Mutating a nanobody against ribosome-binding factor A

The nanobody covers a patch of bacterial ribosome-binding factor A that runs from the end of a helix, through a loop, to the start of a strand, and takes in a second loop nearby. The surface mixes methionines with charged side chains and exposed backbone. All structures and binding outcomes here are computed, not measured.

Target sequence: MSVLPYKRADRVAELLKEEISRILAEEVKDPRIGMVTITRVRLTDDLRYARVYFSVMGGVQKRDQSLTGLNRAKQFIRAEIRAHTDLRYTPEVEFLYDDSLDYSERIEHLIAEIHRSKENDEA

Starting nanobody: QVQLQESGGGLVEAGGSLRLSCLGSGLTSSIVETGWFRQAPGKEREFVASIKKVTGSTNYADSVKGRFTISRDNAKNTVYLQMSSLKPEDTAVYYCAGLLLSGGGVWGQGTQVTVSS

Predicted starting complex, target first:
Amino acid sequence: MSVLPYKRADRVAELLKEEISRILAEEVKDPRIGMVTITRVRLTDDLRYARVYFSVMGGVQKRDQSLTGLNRAKQFIRAEIRAHTDLRYTPEVEFLYDDSLDYSERIEHLIAEIHRSKENDEA
Amino acid sequence: QVQLQESGGGLVEAGGSLRLSCLGSGLTSSIVETGWFRQAPGKEREFVASIKKVTGSTNYADSVKGRFTISRDNAKNTVYLQMSSLKPEDTAVYYCAGLLLSGGGVWGQGTQVTVSS
């Protein structure tokens, strides 16, 4: 009998992505952390190590400040994960910048400029 | 399913004030932080200010601290940017941005602010 392609590590990675996103939005107050999006989580098969990829809205200038803030908040984030999930293992967390969304944001920005120019021309 | 619409832009003399509004519509409960960015011609988009939904914590770019104030009116689903002591270098298209709990973000179309000397 075939099994779905999702593995336990993949399901836990999605849980971590959701929980880390919530923790950053609702619990963490470090001003060095910009408007951060968690883009994906890659968890090792033994569930002990998570690479947490992030992007910062509006460009790369806040990247280093955000990484510094995320690293300082790392143990708080792990404690919140432990408190709000039923995971037996709270993985170590490494935050990594995901620059693929910078390209996507540049495209979205260009599209918005085109729409604003089009609306002005039609006025 | 979340949409943001900026308003309040225009022409203002240096030293003047202007208030921008960012009206959210649709599934706005999914927004966890709202911010303002700006882009002058030929320059990269830059962060201006942001406010977190739950904590109300604010963050400002150094270039606008003490002159700009971000605030939120939850009843109106609106985030404001009060701009004071405006300078010609504040001239830009101002964009409202919303960070989603699910990850990712939404952008408004932008509103032009022009500060004449």
């Amino acid at each position: 009998m075939s099994v779905l392609p999702y593995k336990r590590a993949d399901r836990v990675a999605e849980l971590l992505k959701e929980e880390i996103s919530r923790i950053l939005a609702e619990e963490v107050k470090d001003p060095r952390i910009g408007m951060v999006t968690i883009t994906r989580v890659r968890l090792t098969d033994d569930l002990r190590y998570a690479r947490v990829y992030f992007s910062v809205m509006g460009g790369v200038q806040k990247r280093d400040q955000s990484l510094t803030g995320l690293n300082r908040a790392k143990q708080f984030i792990r404690a919140e994960i432990r408190a709000h999930t039923d995971l037996r293992y709270t993985p170590e967390v490494e935050f990594l910048y995901d620059d693929s969304l910078d390209y996507s944001e540049r495209i979205e920005h260009l599209i918005a400029e085109i729409h604003r120019s089009k609306e002005n021309d039609e006025a | 399913q979340v949409q943001l619409q900026e308003s309040g832009g225009g022409l203002v003399e240096a030293g003047g004030s202007l208030r921008l509004s960012c009206l959210g519509s649709g599934l706005t409960s999914s927004i966890v932080e709202t911010g303002w960015f700006r882009q002058a011609p030929g320059k990269e988009r830059e962060f201006v200010a942001s406010i977190k939904k739950v904590t109300g914590s604010t963050n400002y770019a150094d270039s606008v601290k003490g002159r700009f104030t971000i605030s939120r009116d939850n009843a109106k689903n609106t985030v404001y940017l009060q701009m004071s002591s405006l300078k010609p270098e504040d001239t830009a298209v101002y964009y409202c941005a919303g960070l989603l709990l699910s990850g990712g973000g939404v952008w408004g179309q932008g509103t032009q602010v022009t500060v004449s000397s």

Residues are numbered sequentially along each chain, not by an antibody scheme. At the start, the binder's Glu33, Phe37, Ser50 and Leu99 gather around target Met35, while its CDR2 reaches target Leu24, Glu26, Lys29 and Pro31. Each design adds mutations to the incumbent, the best sequence so far, which is initially the starting nanobody.

T34S/G103E renders the binder far less sticky toward the target in the prediction. Beforehand, binder Thr34 only grazes target Met35, and binder Gly103 brushes target Thr37 and Ile38. The variant cannot be placed reliably, so there are no new contacts to read. Losing a methyl in CDR1 or replacing a flexible CDR3 glycine with a charged residue could each be responsible.

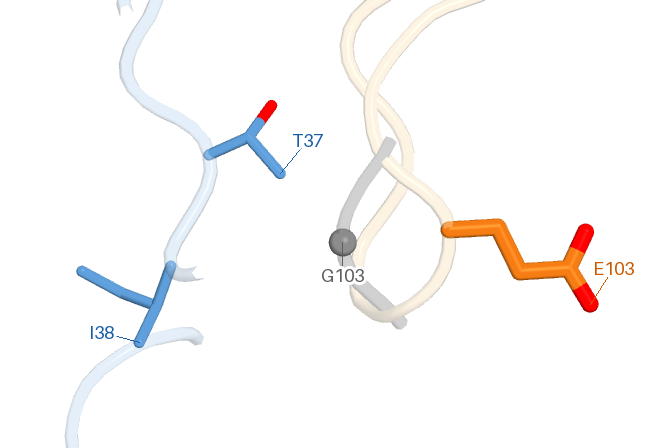
G103E near target Thr37 and Ile38, with the variant laid onto the earlier pose, the old side chain gray, the new one orange and target residues blue. These views use one predicted model apiece and draw its polar contacts as dashes; the discussion ignores those that don't recur across predictions.

Following E33R/G35M, the modelled complex shows severely impaired binding. Binder Glu33 originally rests against target Met35 and binder Gly35 lies just within reach of it, but the variant has no dependable binding geometry. A charge reversal and added bulk arrive together, so neither can be blamed alone.

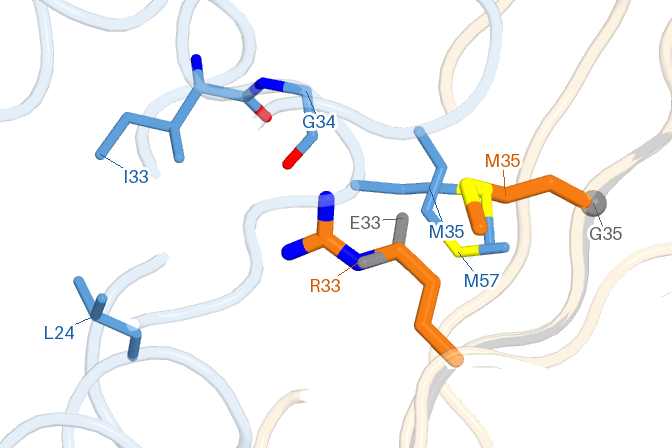
E33R/G35M laid onto the earlier pose, with target Leu24, Ile33, Gly34, Met35 and Met57.

Against the target, the N59H variant is predicted to perform worse than the incumbent. Binder Asn59 hydrogen bonds to the backbone of target Pro31, whereas the histidine touches and hydrogen bonds to target Lys62. The binder shifts, and its Lys52, Val54 and Leu99 lose hold of target Leu24, Glu26 and Thr37, respectively. The new bond apparently does not pay for what is given up.

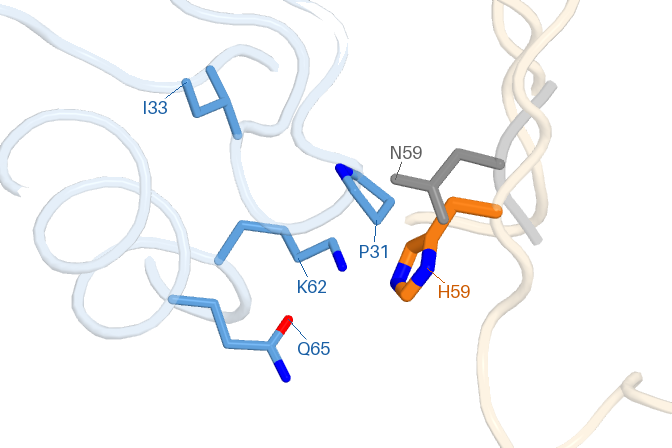
N59H with target Pro31, Ile33, Lys62 and Gln65.

I'd call E33D a predicted winner for binding the target, and it becomes the incumbent. The aspartate keeps the charge, is one methylene shorter and still lies against target Met35. Elsewhere, hydrogen bonds form from binder Phe47's backbone to target Gln61 and from binder Ser57 to target Lys29's backbone. Binder Lys52 releases target Leu24, and binder Leu99 leaves target Thr37. The shorter side chain may let the surfaces settle together more comfortably.

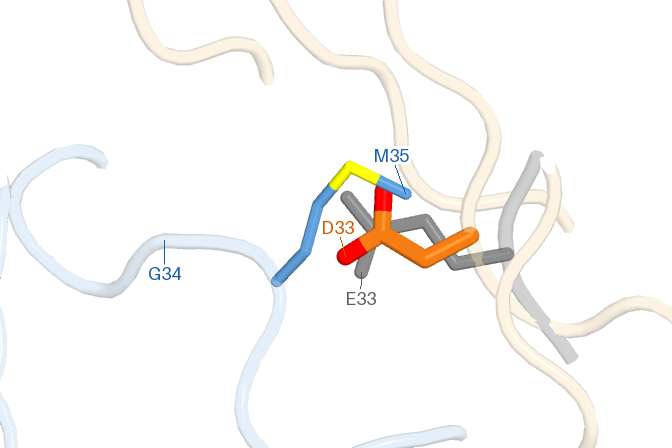
E33D beside target Gly34 and Met35.

The thing to know about N59Y is that it weakens the computed interaction. In the incumbent, binder Asn59 hydrogen bonds to target Lys62 and to the backbone of target Pro31, Arg32 and Ile33. Tyrosine merely leans on that proline. The binder moves, regaining contact with target Thr37 but losing the new bonds from its Phe47 and Ser57. As with histidine, a ring seems a poor substitute for a compact amide that can pair with the loop's backbone.

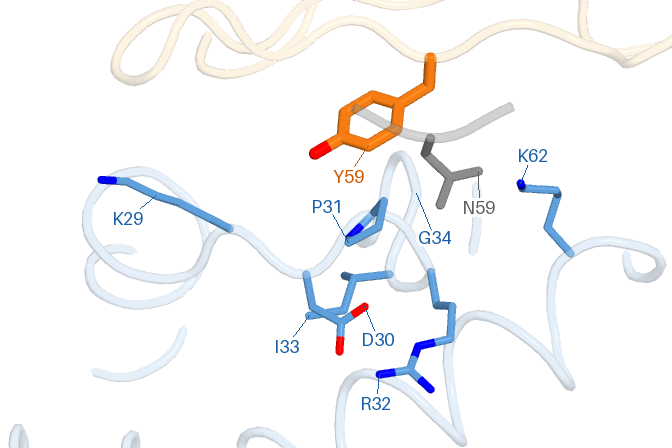
N59Y with the target stretch from Lys29 to Gly34, and target Lys62.

The predicted verdict on D33W/G103S is detrimental. Binder Trp33 spreads over target Gly34 as well as Met35, while binder Ser103 loses the glycine's faint touch on target Thr37. Binder Lys52 gains bonds to the backbone of target Leu24 and Val28, but those from binder Phe47 to target Gln61 and binder Asn59 to target Lys62 disappear. The broader contact at position 33 comes with no net benefit, though the cost could stem from either mutation.

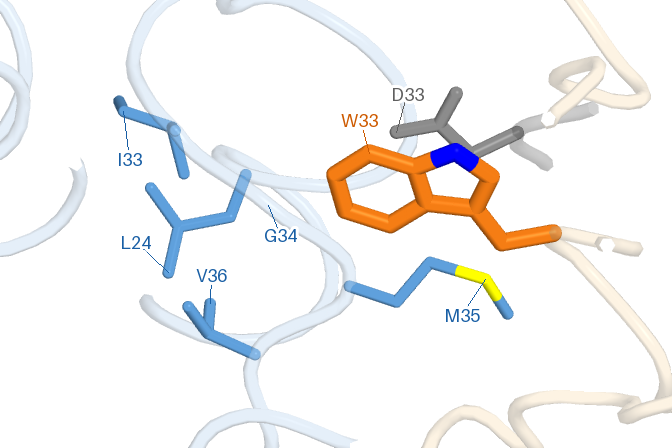
D33W with target Leu24 and the stretch from Ile33 to Val36.

V32P leaves the modelled binder much less sticky toward the target. Binder Val32 sits against Ala25 in the target's helix, and the proline finds no lasting partner. The pose changes, separating binder Asp33 from target Met35 and breaking binder Phe47's bond to target Gln61. Proline restricts the backbone and lacks an amide hydrogen, so it probably distorts CDR1.

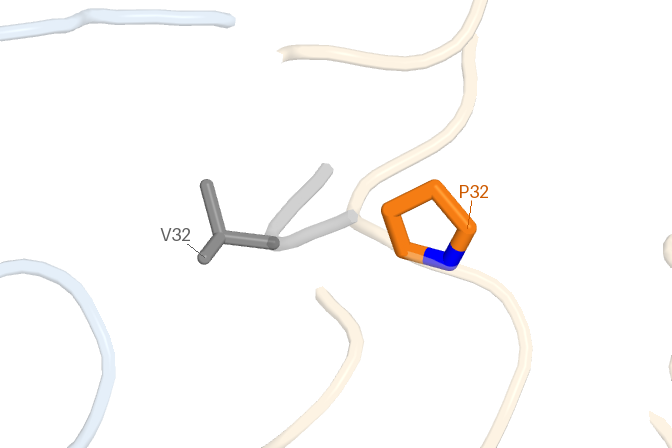
V32P with the old binder laid onto the new pose, and no target residue close enough to be drawn.

Following S57T/G98K, the complex shows improved predicted binding, and both mutations enter the incumbent. Binder Ser57 touches target Lys29 and hydrogen bonds to its backbone. Threonine gives up the bond but, with its extra methyl, contacts both Lys29 and Pro31 of the target. Binder Lys98 only skims target Met57, where the glycine skimmed target Met35 too. The threonine makes the more visible change, but the credit belongs to the pair.

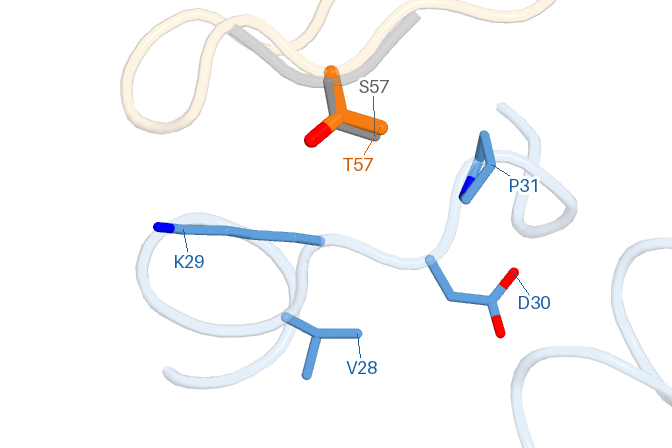
S57T against target Val28, Lys29, Asp30 and Pro31.

The T34I variant is expected to perform far worse against the target than the incumbent. Both threonine and isoleucine make only glancing contact with target Met35. The losses lie elsewhere: binder Gly103's backbone bond to target Thr37, and binder Trp107's contact with target Gly58. This position usually faces into a nanobody's fold, so a larger side chain without the hydroxyl may disturb the support for the binding loops.

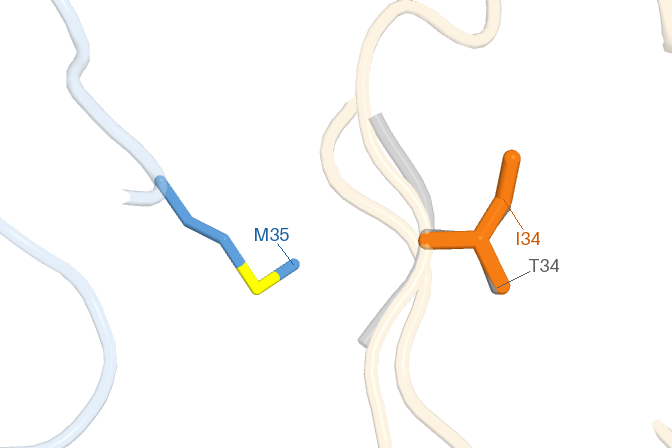
T34I near target Met35.

I'd call T34A a heavy loser for binding, as computed. Alanine, like threonine, hardly reaches target Met35. Binder Lys52 switches from the backbone of target Gly34 to that of Leu24, and the bond to target Thr37 passes from binder Gly103 to Gly104. These exchanges do not explain so large a drop. With isoleucine also faring badly, and serine part of an unsuccessful pair, threonine's shape and hydroxyl may both matter.

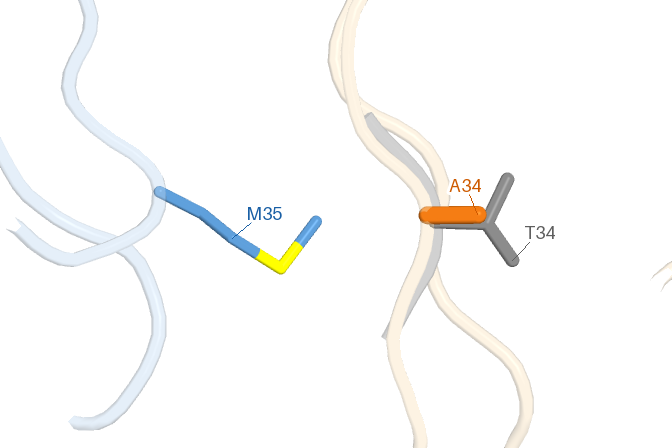
T34A near target Met35, with the old binder laid onto the new pose.

The thing to know about D33N is that it greatly weakens the predicted interaction. Asparagine is nearly the size of aspartate and still meets target Met35, but it is neutral. Binder Lys52 abandons the backbone of target Gly34 for Leu24 and Val28, and binder Asn59 and Tyr60 lose their bonds to target Lys62. One inference is that the negative charge helps position the binder's own Lys52.

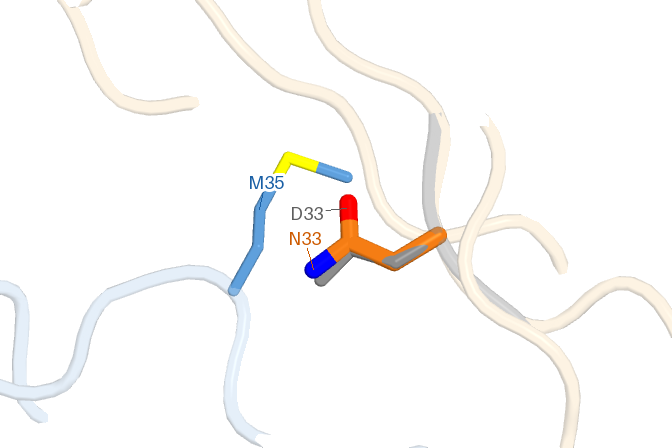
D33N beside target Met35, with the old binder laid onto the new pose.

For K52S, the computed verdict is strongly detrimental. Binder Lys52 hydrogen bonds to the backbone of target Gly34, and with serine no trustworthy arrangement of the complex emerges. Lysine's long, positively charged side chain suits an exposed backbone carbonyl, and serine is probably too short to reach.

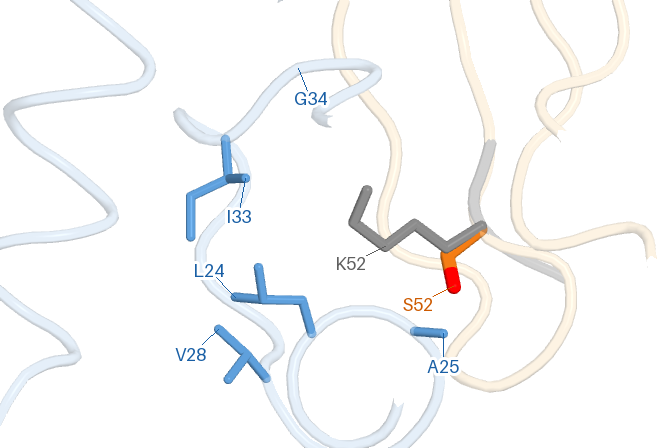
K52S laid onto the earlier pose, with target Leu24, Ala25, Val28, Ile33 and Gly34.

L99Y is predicted to make the binder far less sticky toward the target. Binder Leu99 nestles against target Met35 and Met57, a natural match of nonpolar side chains. The tyrosine variant has no convincing placement. Its longer, rigid ring and polar tip may not fit the space beside the methionines.

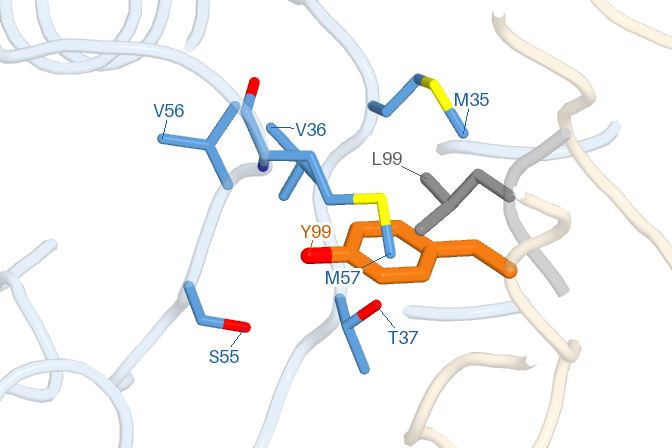
L99Y with target Met35 to Thr37 and Ser55 to Met57.

Following G35E, the complex shows sharply impaired binding in the prediction. Binder Gly35 makes slight contact with target Met35, and the glutamate variant settles into no credible pose. The glycine likely matters for the room it leaves, which glutamate would fill with a charge next to a greasy side chain. The earlier result with G35M, although paired with E33R, is consistent with crowding.

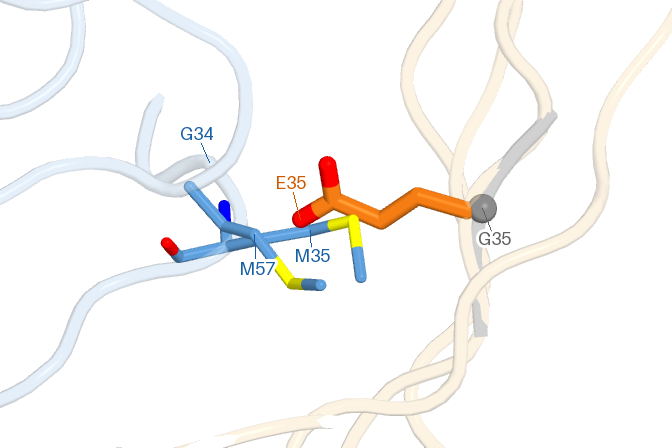
G35E laid onto the earlier pose, with target Gly34, Met35 and Met57.

Against the target, the G105V variant performs better than the incumbent by prediction, and replaces it. Binder Gly105 scarcely reaches target Met57, whereas valine presses against it. Binder Asn59 also gains contact with target Lys62, and binder Asp62 hydrogen bonds to target Gln61. In exchange, binder Phe37, Thr57 and Ala97 lose touch with target Gly58, Lys29 and Met57, respectively. A small hydrophobic side chain plausibly covers methionine surface that glycine leaves open.

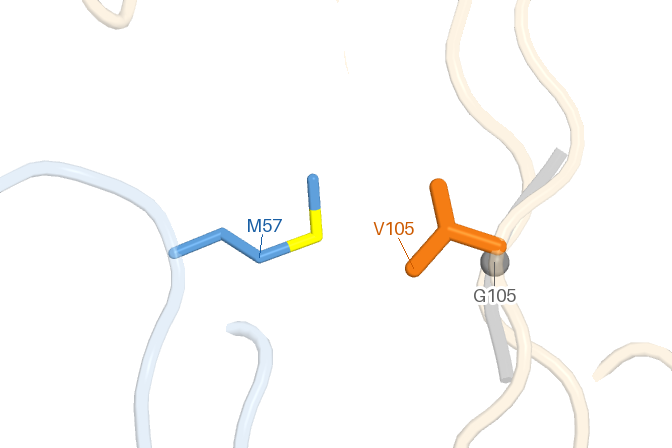
G105V beside target Met57.

I'd call D33E a loser for predicted binding, so Asp33 stays. Restoring the starting glutamate preserves the contact with target Met35 and even returns binder Thr57 to target Lys29. The contacts do not account for the decline, but it agrees with the earlier comparison in favoring the shorter acid.

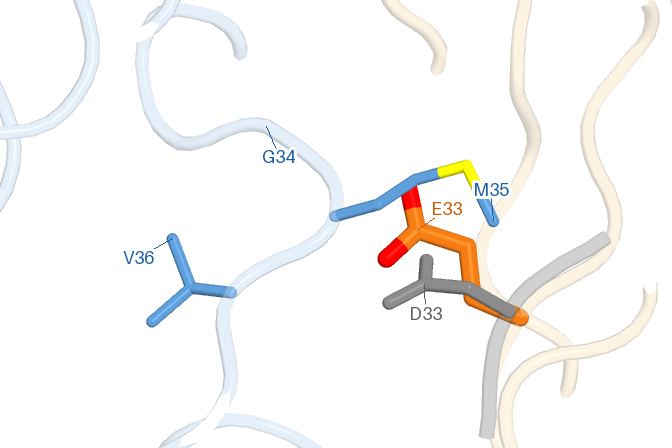
D33E with target Gly34, Met35 and Val36.

The best design overall carries E33D/S57T/G98K/G105V. It is predicted to bind far better than the starting nanobody, and its modelled interface is a confident one.

Final nanobody: QVQLQESGGGLVEAGGSLRLSCLGSGLTSSIVDTGWFRQAPGKEREFVASIKKVTGTTNYADSVKGRFTISRDNAKNTVYLQMSSLKPEDTAVYYCAKLLLSGGVVWGQGTQVTVSS

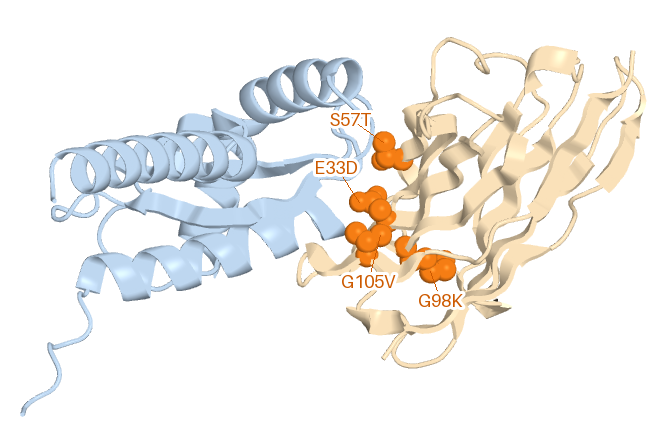
The whole final complex, with the target pale blue, the binder pale orange and side chains that differ from the start as orange spheres.

On this target, the predictions favor a close, largely nonpolar fit around Met35 and Met57. Binder Phe37, Leu99, Val105 and Trp107 supply it, with leucine preferred to tyrosine at 99 and valine to glycine at 105. Beside target Met35, the binder does best with a short acid at 33, threonine at 34 and the space left by glycine at 35. Binder Val32 maintains the contact with target Ala25.

Along the target's loop, the predictions favor polar groups that can reach its backbone: binder Lys52 for target Gly34, and binder Asn59 for target Pro31, with that asparagine also engaging target Lys62. Binder Thr57 and Lys98 are supported only as a pair. The changes to avoid are proline at binder position 32, lengthening or neutralizing Asp33, replacing Thr34, filling position 35, shortening Lys52, and putting aromatic rings at 59 or 99.